The target was a peptidase M23 domain-containing protein from Limnobacter.

Target sequence: MDFNIEANSHVYSPVFGKVVRIAAPYKSDDRFKGLVIEGLGRYEGYQIKLFYVDPHKEIVGRTVKQGETIGTAQDLTIKYPSITNHVHFEITLNGEQIDPSRFLQEEALCKN

Starting antibody Fv, with the heavy chain (HC) and light chain (LC) each numbered sequentially: VH: QVQLQQSDAELVKPGASVKISCKASGYTYTVNDFHWVKQKPEQGLEWIGYIDLNDGYTKYNEKFKGKATLTADKSSSTAYMQLNSLTSEDSAVYFCKMVRSEYWGQGTTLTVSS VL: DIVMTQSQKFMSTSLGNRVSVTCKASQNIFEVVAWFQQKPGQSPKTLIYSADLRASGVPDRFTGSGSGTDFTLTINNVQSEDLAEYFCQQTLDYPRTFGGGTKLEIK

Folding the sequences together gives this model.
């Protein structure tokens, strides 16, 4: 699922988790990066994939809080000149695809 | 209902290799991570590593690098663990499992005997 | 590696009693601990994750508590089918590590 965001804006972890690796959205184009986050604690079994994110230095291997900045949005217009800039977000629980919009909405309700 | 079915028990000689399988069934969706665990009698449980079925990403316990090789067949929802250069130290029950669930395989008993 | 220590290897109790199995981590692991039950000849079964969250189908008499380095699995109203070995596992960092286990006997 794609979320509109201006290039170089901060991107935040949707979960308490561990950043386990850099993700690559394209096999043949290494200009674009992302992150894979494994959920911890209440989020055990969750996997988060974010594409079109420049990771913060030293982020791989770190534990991150829910809402902690993990990197900045990349500029997709270098590949797709007319595109609306966005971050791609995928989430699974035990391998089952989860609607990212619904997940984020439910987390906001639980906090308040 | 998800089930994890592992391959049958193996009896092998020292120095051989073995490949243990773990097939997920009952899923209508892609399965992500398969974890592997070793259990020897009276020595408890050791985490070997995991593989992500979707992209082939692996992570290993350093103790098992070179001993274990994790692979996957995405189309059949099957994870594999190959154990090389077998010794009596490798005799154990090996489990596959999914994270945060009762989805454990039934275990595969490996006996390494001369 | 994070070391998980279960100081009691064996425990004995009677039906209907309350028993507590303890686990200590070598460093702060927040609440990132799981508990497993393994009956003789069977695969392990997940009881608790995130220190205090019961896995699906686990009876209410199993409760987890603790944070930081000290964790407890409590079994209330012990039943005969609770004869098993109980393991804690930290899931914060790699390699994942297990406690040495606690065998529960029922008189």
């Amino acid at each position: 699922m794609d979320f509109n965001i201006e290039a170089n804006s901060h991107v935040y972890s949707p979960v308490f988790g561990k950043v386990v690796r850099i993700a690559a959205p394209y096999k043949s184009d290494d200009r674009f990066k992302g992150l894979v986050i494994e959920g911890l604690g209440r989020y055990e079994g969750y996997q988060i994939k974010l594409f079109y994110v420049d990771p913060h230095k030293e982020i791989v291997g770190r534990t991150v809080k829910q809402g902690e900045t993990i990197g900045t949005a990349q500029d997709l217009t270098i590949k797709y000149p007319s595109i609306t800039n966005h971050v791609h977000f995928e989430i699974t629980l035990n391998g089952e695809q989860i609607d990212p919009s619904r997940f984020l909405q439910e987390e906001a309700l639980c906090k308040n | 209902q998800v089930q994890l079915q592992q391959s049958d028990a193996e009896l092998v000689k020292p120095g051989a290799s073995v490949k243990i399988s773990c097939k997920a069934s009952g899923y209508t969706y892609t399965v992500n991570d398969f974890h592997w665990v070793k259990q020897k009698p009276e020595q408890g449980l050791e985490w070997i590593g995991y593989i992500d079925l979707n992209d082939g990403y692996t992570k290993y316990n350093e103790k098992f690098k070179g001993k274990a090789t994790l692979t996957a067949d995405k189309s059949s929802s099957t994870a594999y663990m190959q154990l090389n250069s077998l010794t009596s130290e490798d005799s154990a029950v090996y489990f596959c499992k999914m994270v945060r669930s009762e989805y454990w395989g039934q275990g595969t008993t490996l006996t390494v005997s001369s | 590696d994070i070391v998980m220590t279960q100081s009691q290897k064996f425990m004995s109790t009677s039906l209907g009693n309350r028993v507590s199995v303890t686990c200590k981590a070598s460093q702060n692991i927040f609440e990132v601990v799981a508990w497993f039950q393994q009956k003789p000849g069977q695969s392990p079964k997940t009881l608790i994750y995130s220190a205090d969250l019961r896995a699906s189908g686990v009876p209410d008499r199993f409760t987890g508590s603790g944070s930081g380095t000290d964790f407890t699995l409590t079994i209330n109203n012990v039943q005969s089918e609770d004869l098993a070995e109980y393991f804690c596992q930290q899931t914060l960092d790699y390699p994942r590590t297990f406690g040495g286990g606690t065998k529960l006997e029922i008189k």

All structures here were predicted, and the binding outcomes were computed from them rather than measured.

The first mutant, LC S50E, had weaker predicted binding than the starting design, which remained the baseline. In CDR-L2, Ser50 had rested against target Gly41 and hydrogen-bonded to the backbone of target Arg42. The mutant could not be placed reliably, but a long, charged glutamate may have fitted poorly so near the target's main chain.

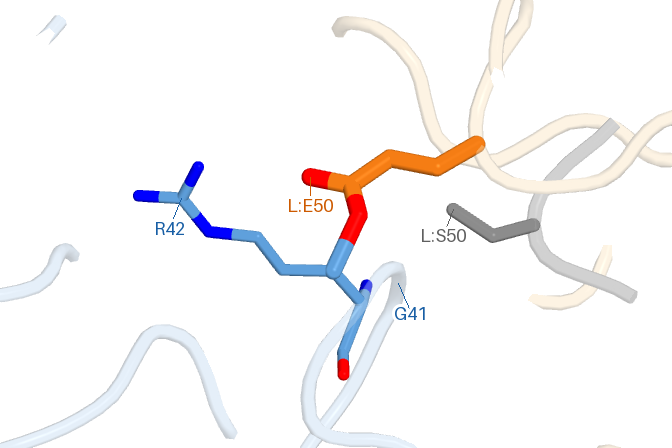
LC S50E beside target Gly41 and Arg42, with the old side chain in gray, the new one in orange and target residues in blue. These views use one predicted model apiece and draw its polar contacts as dashes; the text goes by what most predictions agree on, which may be fewer bonds.

With HC D52A + LC T91L, predicted binding was reduced. Asp52 in CDR-H2 had formed a salt bridge with target Arg21 and a hydrogen bond with target Gln47, neither of which alanine's side chain can make. Thr91 in CDR-L3 had only grazed target Leu40 and Glu44. That made the lost aspartate the likelier cause, though the mutations were not separated and the new binding geometry was uncertain.

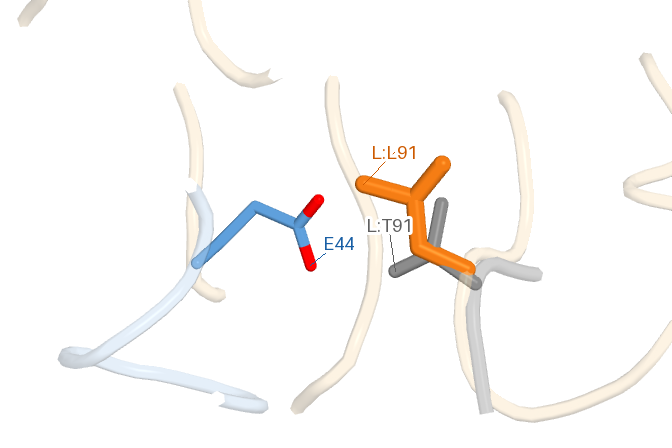
LC T91L next to target Glu44.

HC V99P was expected to be a much stronger binder and became the baseline. Val99 in CDR-H3 had lain against target Glu44 and Gly45, and proline kept the Gly45 contact. The gains appeared elsewhere: LC Tyr49 and Ser50 packed against target Arg42, and LC Tyr94 against target Lys18. Because proline restricts the backbone, it may have held the loop in a shape that seated the light chain better.

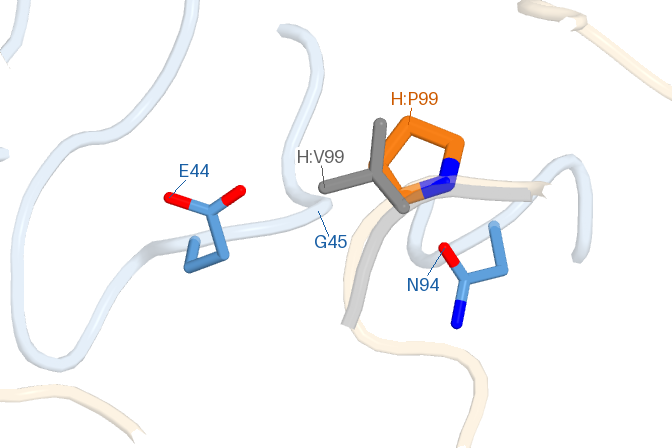
HC V99P with target Glu44, Gly45 and Asn94.

HC D33Q + D52F was predicted to destabilize the complex greatly, and no dependable structure emerged. Glutamine at position 33 in CDR-H1 removed a negative charge near target Glu38, while phenylalanine at HC position 52 gave up the aspartate that paired with target Arg21. Any relief of repulsion may have been outweighed by putting a bulky, nonpolar ring in a polar site.

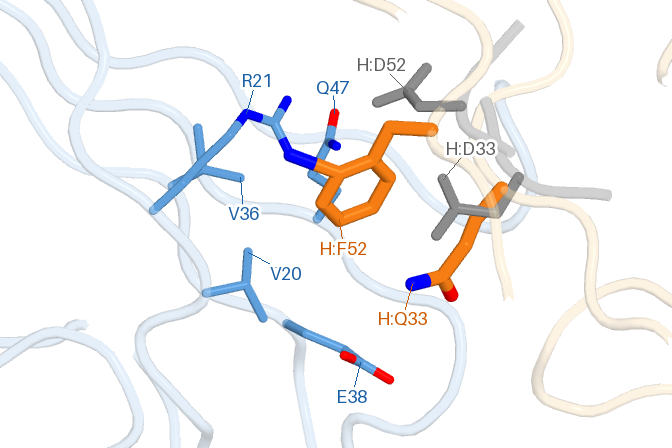
HC D33Q + D52F among target Val20, Arg21, Val36, Glu38 and Gln47.

For HC N32T + LC E31T, predicted binding was far weaker. Asn32 in CDR-H1 had hydrogen-bonded to target Thr92 and sat against target Gly95, whereas Glu31 in CDR-L1 had only skimmed target Phe16 and Gly41. A shorter, branched threonine might not reproduce the asparagine's fit, but the mutant's placement was unclear and either mutation could have been responsible.

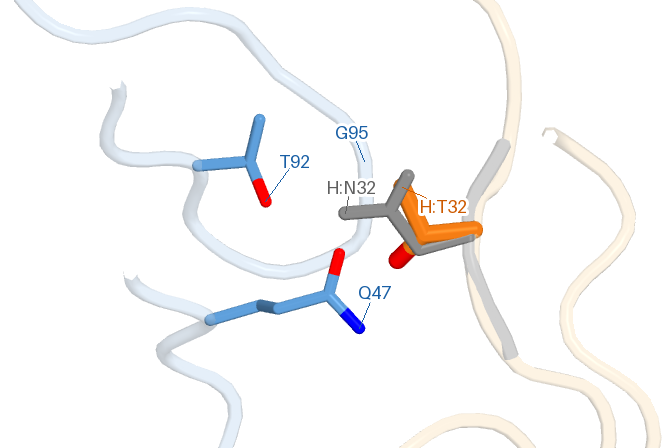
HC N32T near target Gln47, Thr92 and Gly95.

The modelled interface deteriorated with HC Y29N + T30R, both in CDR-H1. HC Tyr29 had covered target Gly95 and Glu96, while asparagine only brushed target Gln97. HC position 30 made little contact as either threonine or arginine. LC Arg96 gained a salt bridge to target Glu44, but LC Ser50 and Tyr94 lost their packing on target Arg42 and Lys18, respectively, an apparently unfavorable trade.

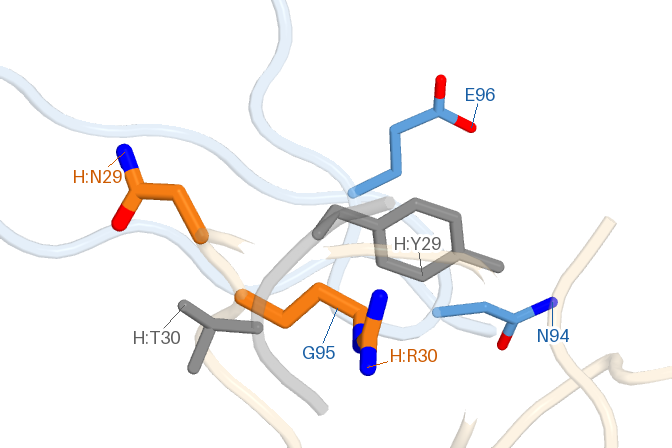
HC Y29N + T30R alongside target Asn94, Gly95 and Glu96.

HC N32D sharply reduced predicted binding. Aspartate kept the hydrogen bond to target Thr92 but no longer packed against target Gly95, and LC Tyr49 lost its packing on target Arg42. Since asparagine and aspartate are nearly the same shape, the result suggested that this site preferred a neutral amide, which can donate hydrogen bonds, to a negative charge.

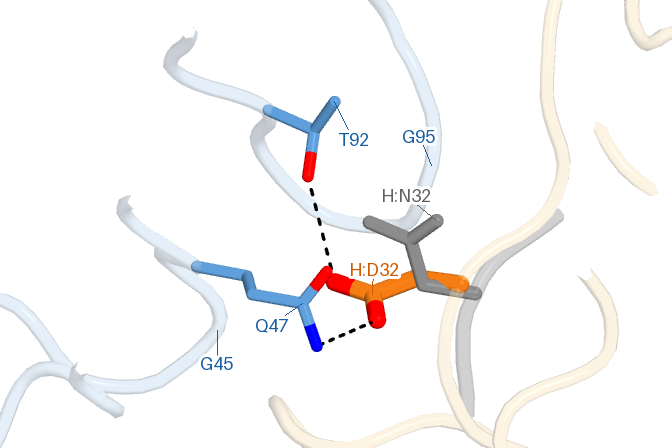
HC N32D with target Gly45, Gln47, Thr92 and Gly95.

HC Y57F + LC L92V was expected to be a weaker binder. In CDR-H2, phenylalanine lay against target Arg21 as tyrosine had. In CDR-L3, Val92 made a backbone hydrogen bond to target Lys18, which leucine had hardly touched. LC Phe30 also gained packing on target Phe16, while LC Ser50 lost its packing on target Arg42. These mixed changes did not clearly explain the result.

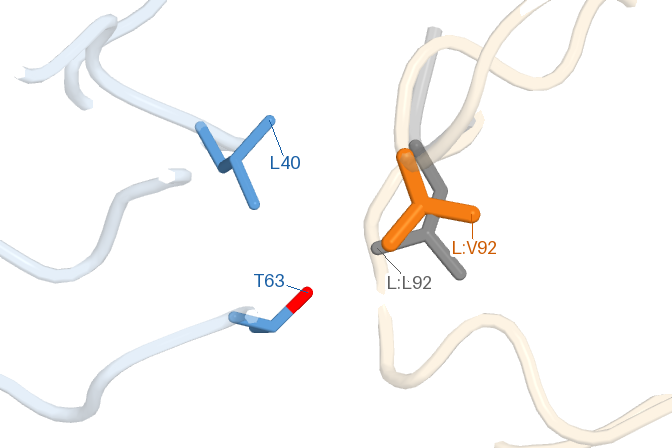
LC L92V near target Leu40 and Thr63.

Predicted binding was much weaker for HC N32Y + LC E31L, which yielded no trustworthy bound arrangement. Tyrosine may have been too large for the spot where HC Asn32 met target Thr92 and Gly95. The replacement of LC Glu31 with a hydrophobic residue at the edge of the interface could also have contributed.

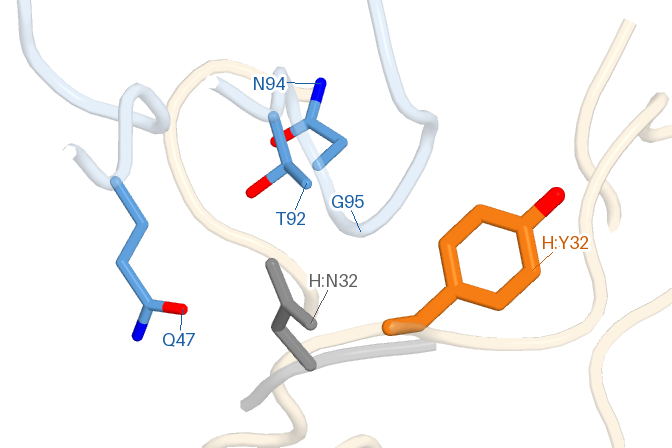
HC N32Y beside target Gln47, Thr92, Asn94 and Gly95.

HC P99Y + LC S50Y was predicted to destabilize the complex severely. Both original residues were compact and sat against glycines, HC Pro99 on target Gly45 and LC Ser50 on target Gly41. The mutant's position was unresolved, but such close approaches probably left little room for aromatic rings, and any stiffening from proline would have been lost.

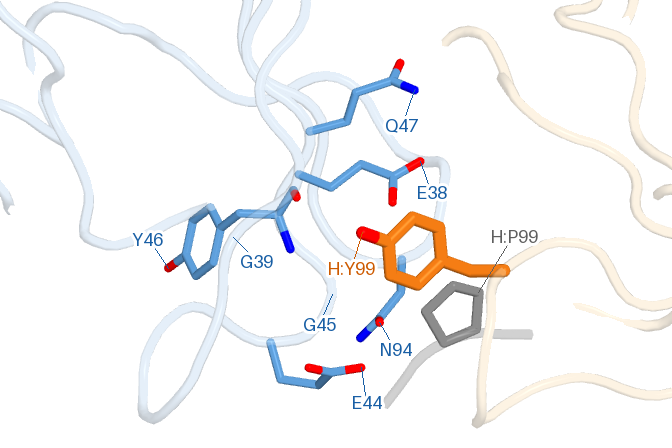
HC P99Y among target Glu38, Glu44, Gly45, Tyr46, Gln47 and Asn94.

HC Y29F reduced predicted binding. Without its hydroxyl, the ring still lay against target Glu96 but no longer against Gly95, and a new salt bridge from LC Arg96 to target Glu44 evidently did not compensate. A polar group with enough reach may have been useful beside this target loop.

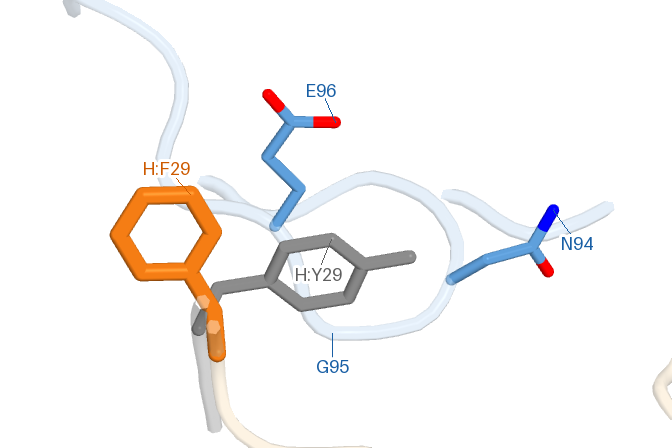
HC Y29F next to target Asn94, Gly95 and Glu96.

With HC Y29Q + LC Y94A, the modelled interface improved, and both mutations joined HC Pro99 in the baseline. HC Gln29 kept contact with target Glu96 and hydrogen-bonded to the backbone of target Gln97, a bond the shorter asparagine had not made. In CDR-L3, Ala94 had no consistent contact, giving up tyrosine's packing on target Lys18 and Glu38 and its hydrogen bond to the latter. Elsewhere, HC Tyr57 bonded to the backbone of target Val20 and LC Phe30 met target Phe16, although some other light-chain packing was lost and HC Asp52 came close to the like-charged target Glu38.

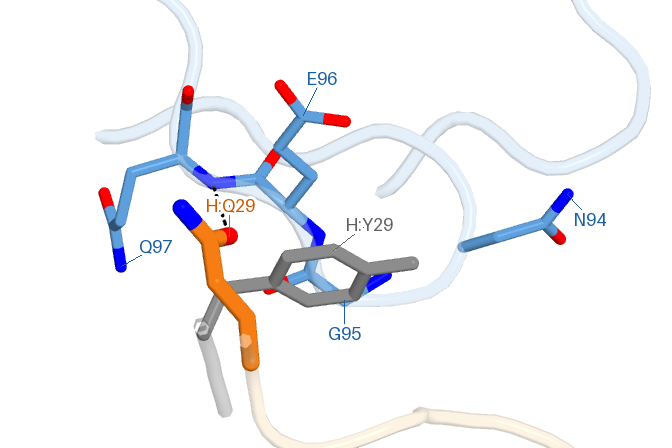
HC Y29Q with target Asn94, Gly95, Glu96 and Gln97.

The reversion LC A94Y weakened predicted binding, showing that alanine was preferred in this background. Tyrosine recovered its contacts with target Lys18 and Glu38, and LC Arg96 formed a salt bridge to that glutamate. However, HC Tyr50 lost both its hydrogen bond and its packing there. The two tyrosines may have competed for target Glu38, with the heavy-chain contact being the more valuable.

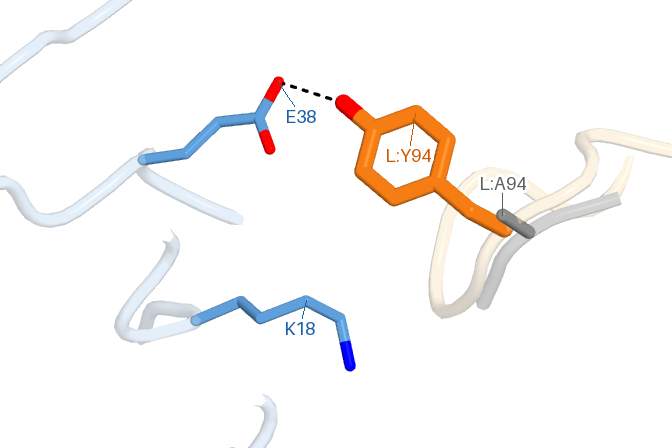
LC A94Y beside target Lys18 and Glu38.

HC Y50N + LC Y49L was expected to be a far weaker binder. Tyr50 in CDR-H2 had engaged target Glu38, and Tyr49 in the LC framework had leaned on target Arg42. The smaller replacements probably could not cover the same ground, although there was no reliable structure to confirm this and neither was tried alone.

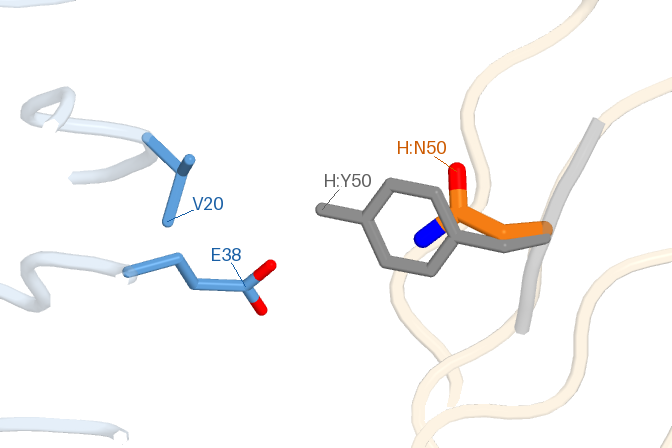
HC Y50N laid onto the baseline's pose, with target Val20 and Glu38.

Predicted binding fell steeply with HC D52Y + LC L53D, and the mutant's orientation was uncertain. Tyrosine removed the HC Asp52 carboxylate that had bonded to target Arg21 and Gln47. In CDR-L2, aspartate replaced a leucine that had packed against target Arg42, and offering that arginine an opposite charge did not rescue the pair.

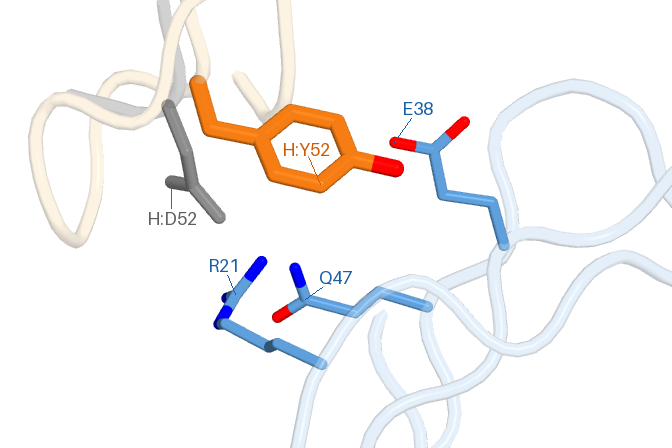
HC D52Y near target Arg21, Glu38 and Gln47.

LC E31V was predicted to destabilize the complex markedly, leaving no credible binding mode. The glutamate had made only glancing contact with target Phe16, Gly41 and Arg42, so direct contacts did not explain so large an effect. Its charge may have complemented the nearby arginine, or it may have supported the shape of CDR-L1.

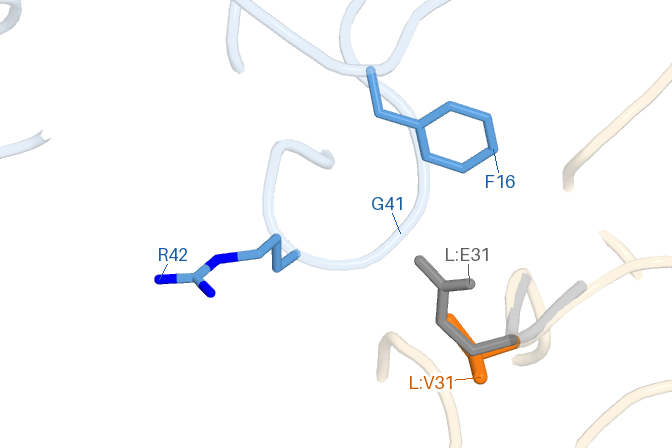
LC E31V alongside target Phe16, Gly41 and Arg42.

For HC D33N + Y57F, predicted binding was improved, and both mutations were kept. HC Asp33 had placed a negative charge near target Glu38, whereas asparagine hydrogen-bonded to it. HC Phe57 stayed against target Arg21 but lost tyrosine's bond to the backbone of target Val20. Turning a repulsion into a hydrogen bond was the more plausible source of the gain, though neither mutation was isolated.

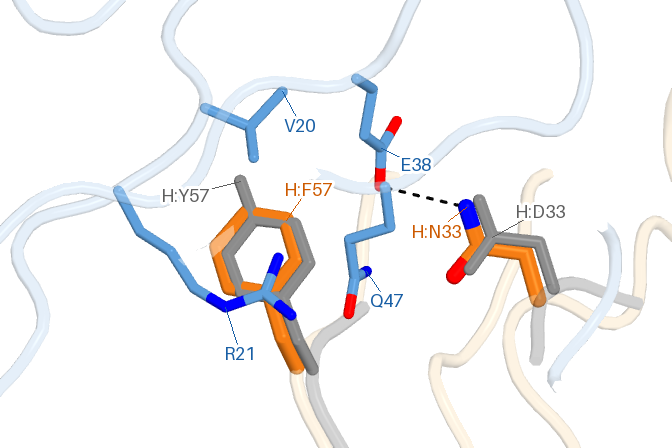
HC D33N + Y57F with target Val20, Arg21, Glu38 and Gln47.

The best design overall carried HC Y29Q + D33N + Y57F + V99P and LC Y94A, and was expected to be a much stronger binder than the starting antibody.

Final sequence: VH: QVQLQQSDAELVKPGASVKISCKASGYTQTVNNFHWVKQKPEQGLEWIGYIDLNDGFTKYNEKFKGKATLTADKSSSTAYMQLNSLTSEDSAVYFCKMPRSEYWGQGTTLTVSS VL: DIVMTQSQKFMSTSLGNRVSVTCKASQNIFEVVAWFQQKPGQSPKTLIYSADLRASGVPDRFTGSGSGTDFTLTINNVQSEDLAEYFCQQTLDAPRTFGGGTKLEIK

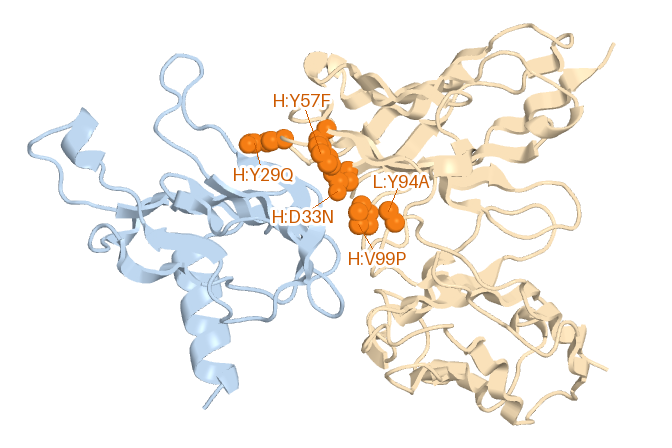
The final complex, with the target in pale blue, the binder in pale orange and side chains that differ from the start as orange spheres.

Taken together, the predictions favored closely matched polar groups facing the target's strands. These were a neutral amide at HC 32 for target Gln47 and Thr92, aspartates at HC 52 and 55 with an aromatic ring at HC 57 for target Arg21, and HC Asn33 and Tyr50 as hydrogen-bond donors to target Glu38. A small residue at LC 94 appeared to let that tyrosine engage, while LC Asp93 paired with target Lys18.

Against the target's loops, the preferred design used proline at HC 99, flanked by Met98 and Arg100, to meet target Glu44 and Asn94, and had a long polar side chain at HC 29. LC Tyr49, Ser50 and Leu53 gathered around target Arg42, LC Phe30 and Val32 gave target Phe16 hydrophobic cover, and LC Arg96 paired with target Glu44. Several of these residues were never varied, so their roles rested on the models alone.

The predictions disfavored a negative charge at HC 32 and mutants that replaced HC Asp52 or LC Glu31. They also disfavored mutants with large side chains at HC 32, HC 99 or LC 50, where the antibody lay close to target glycines, although much of that evidence came from paired mutations.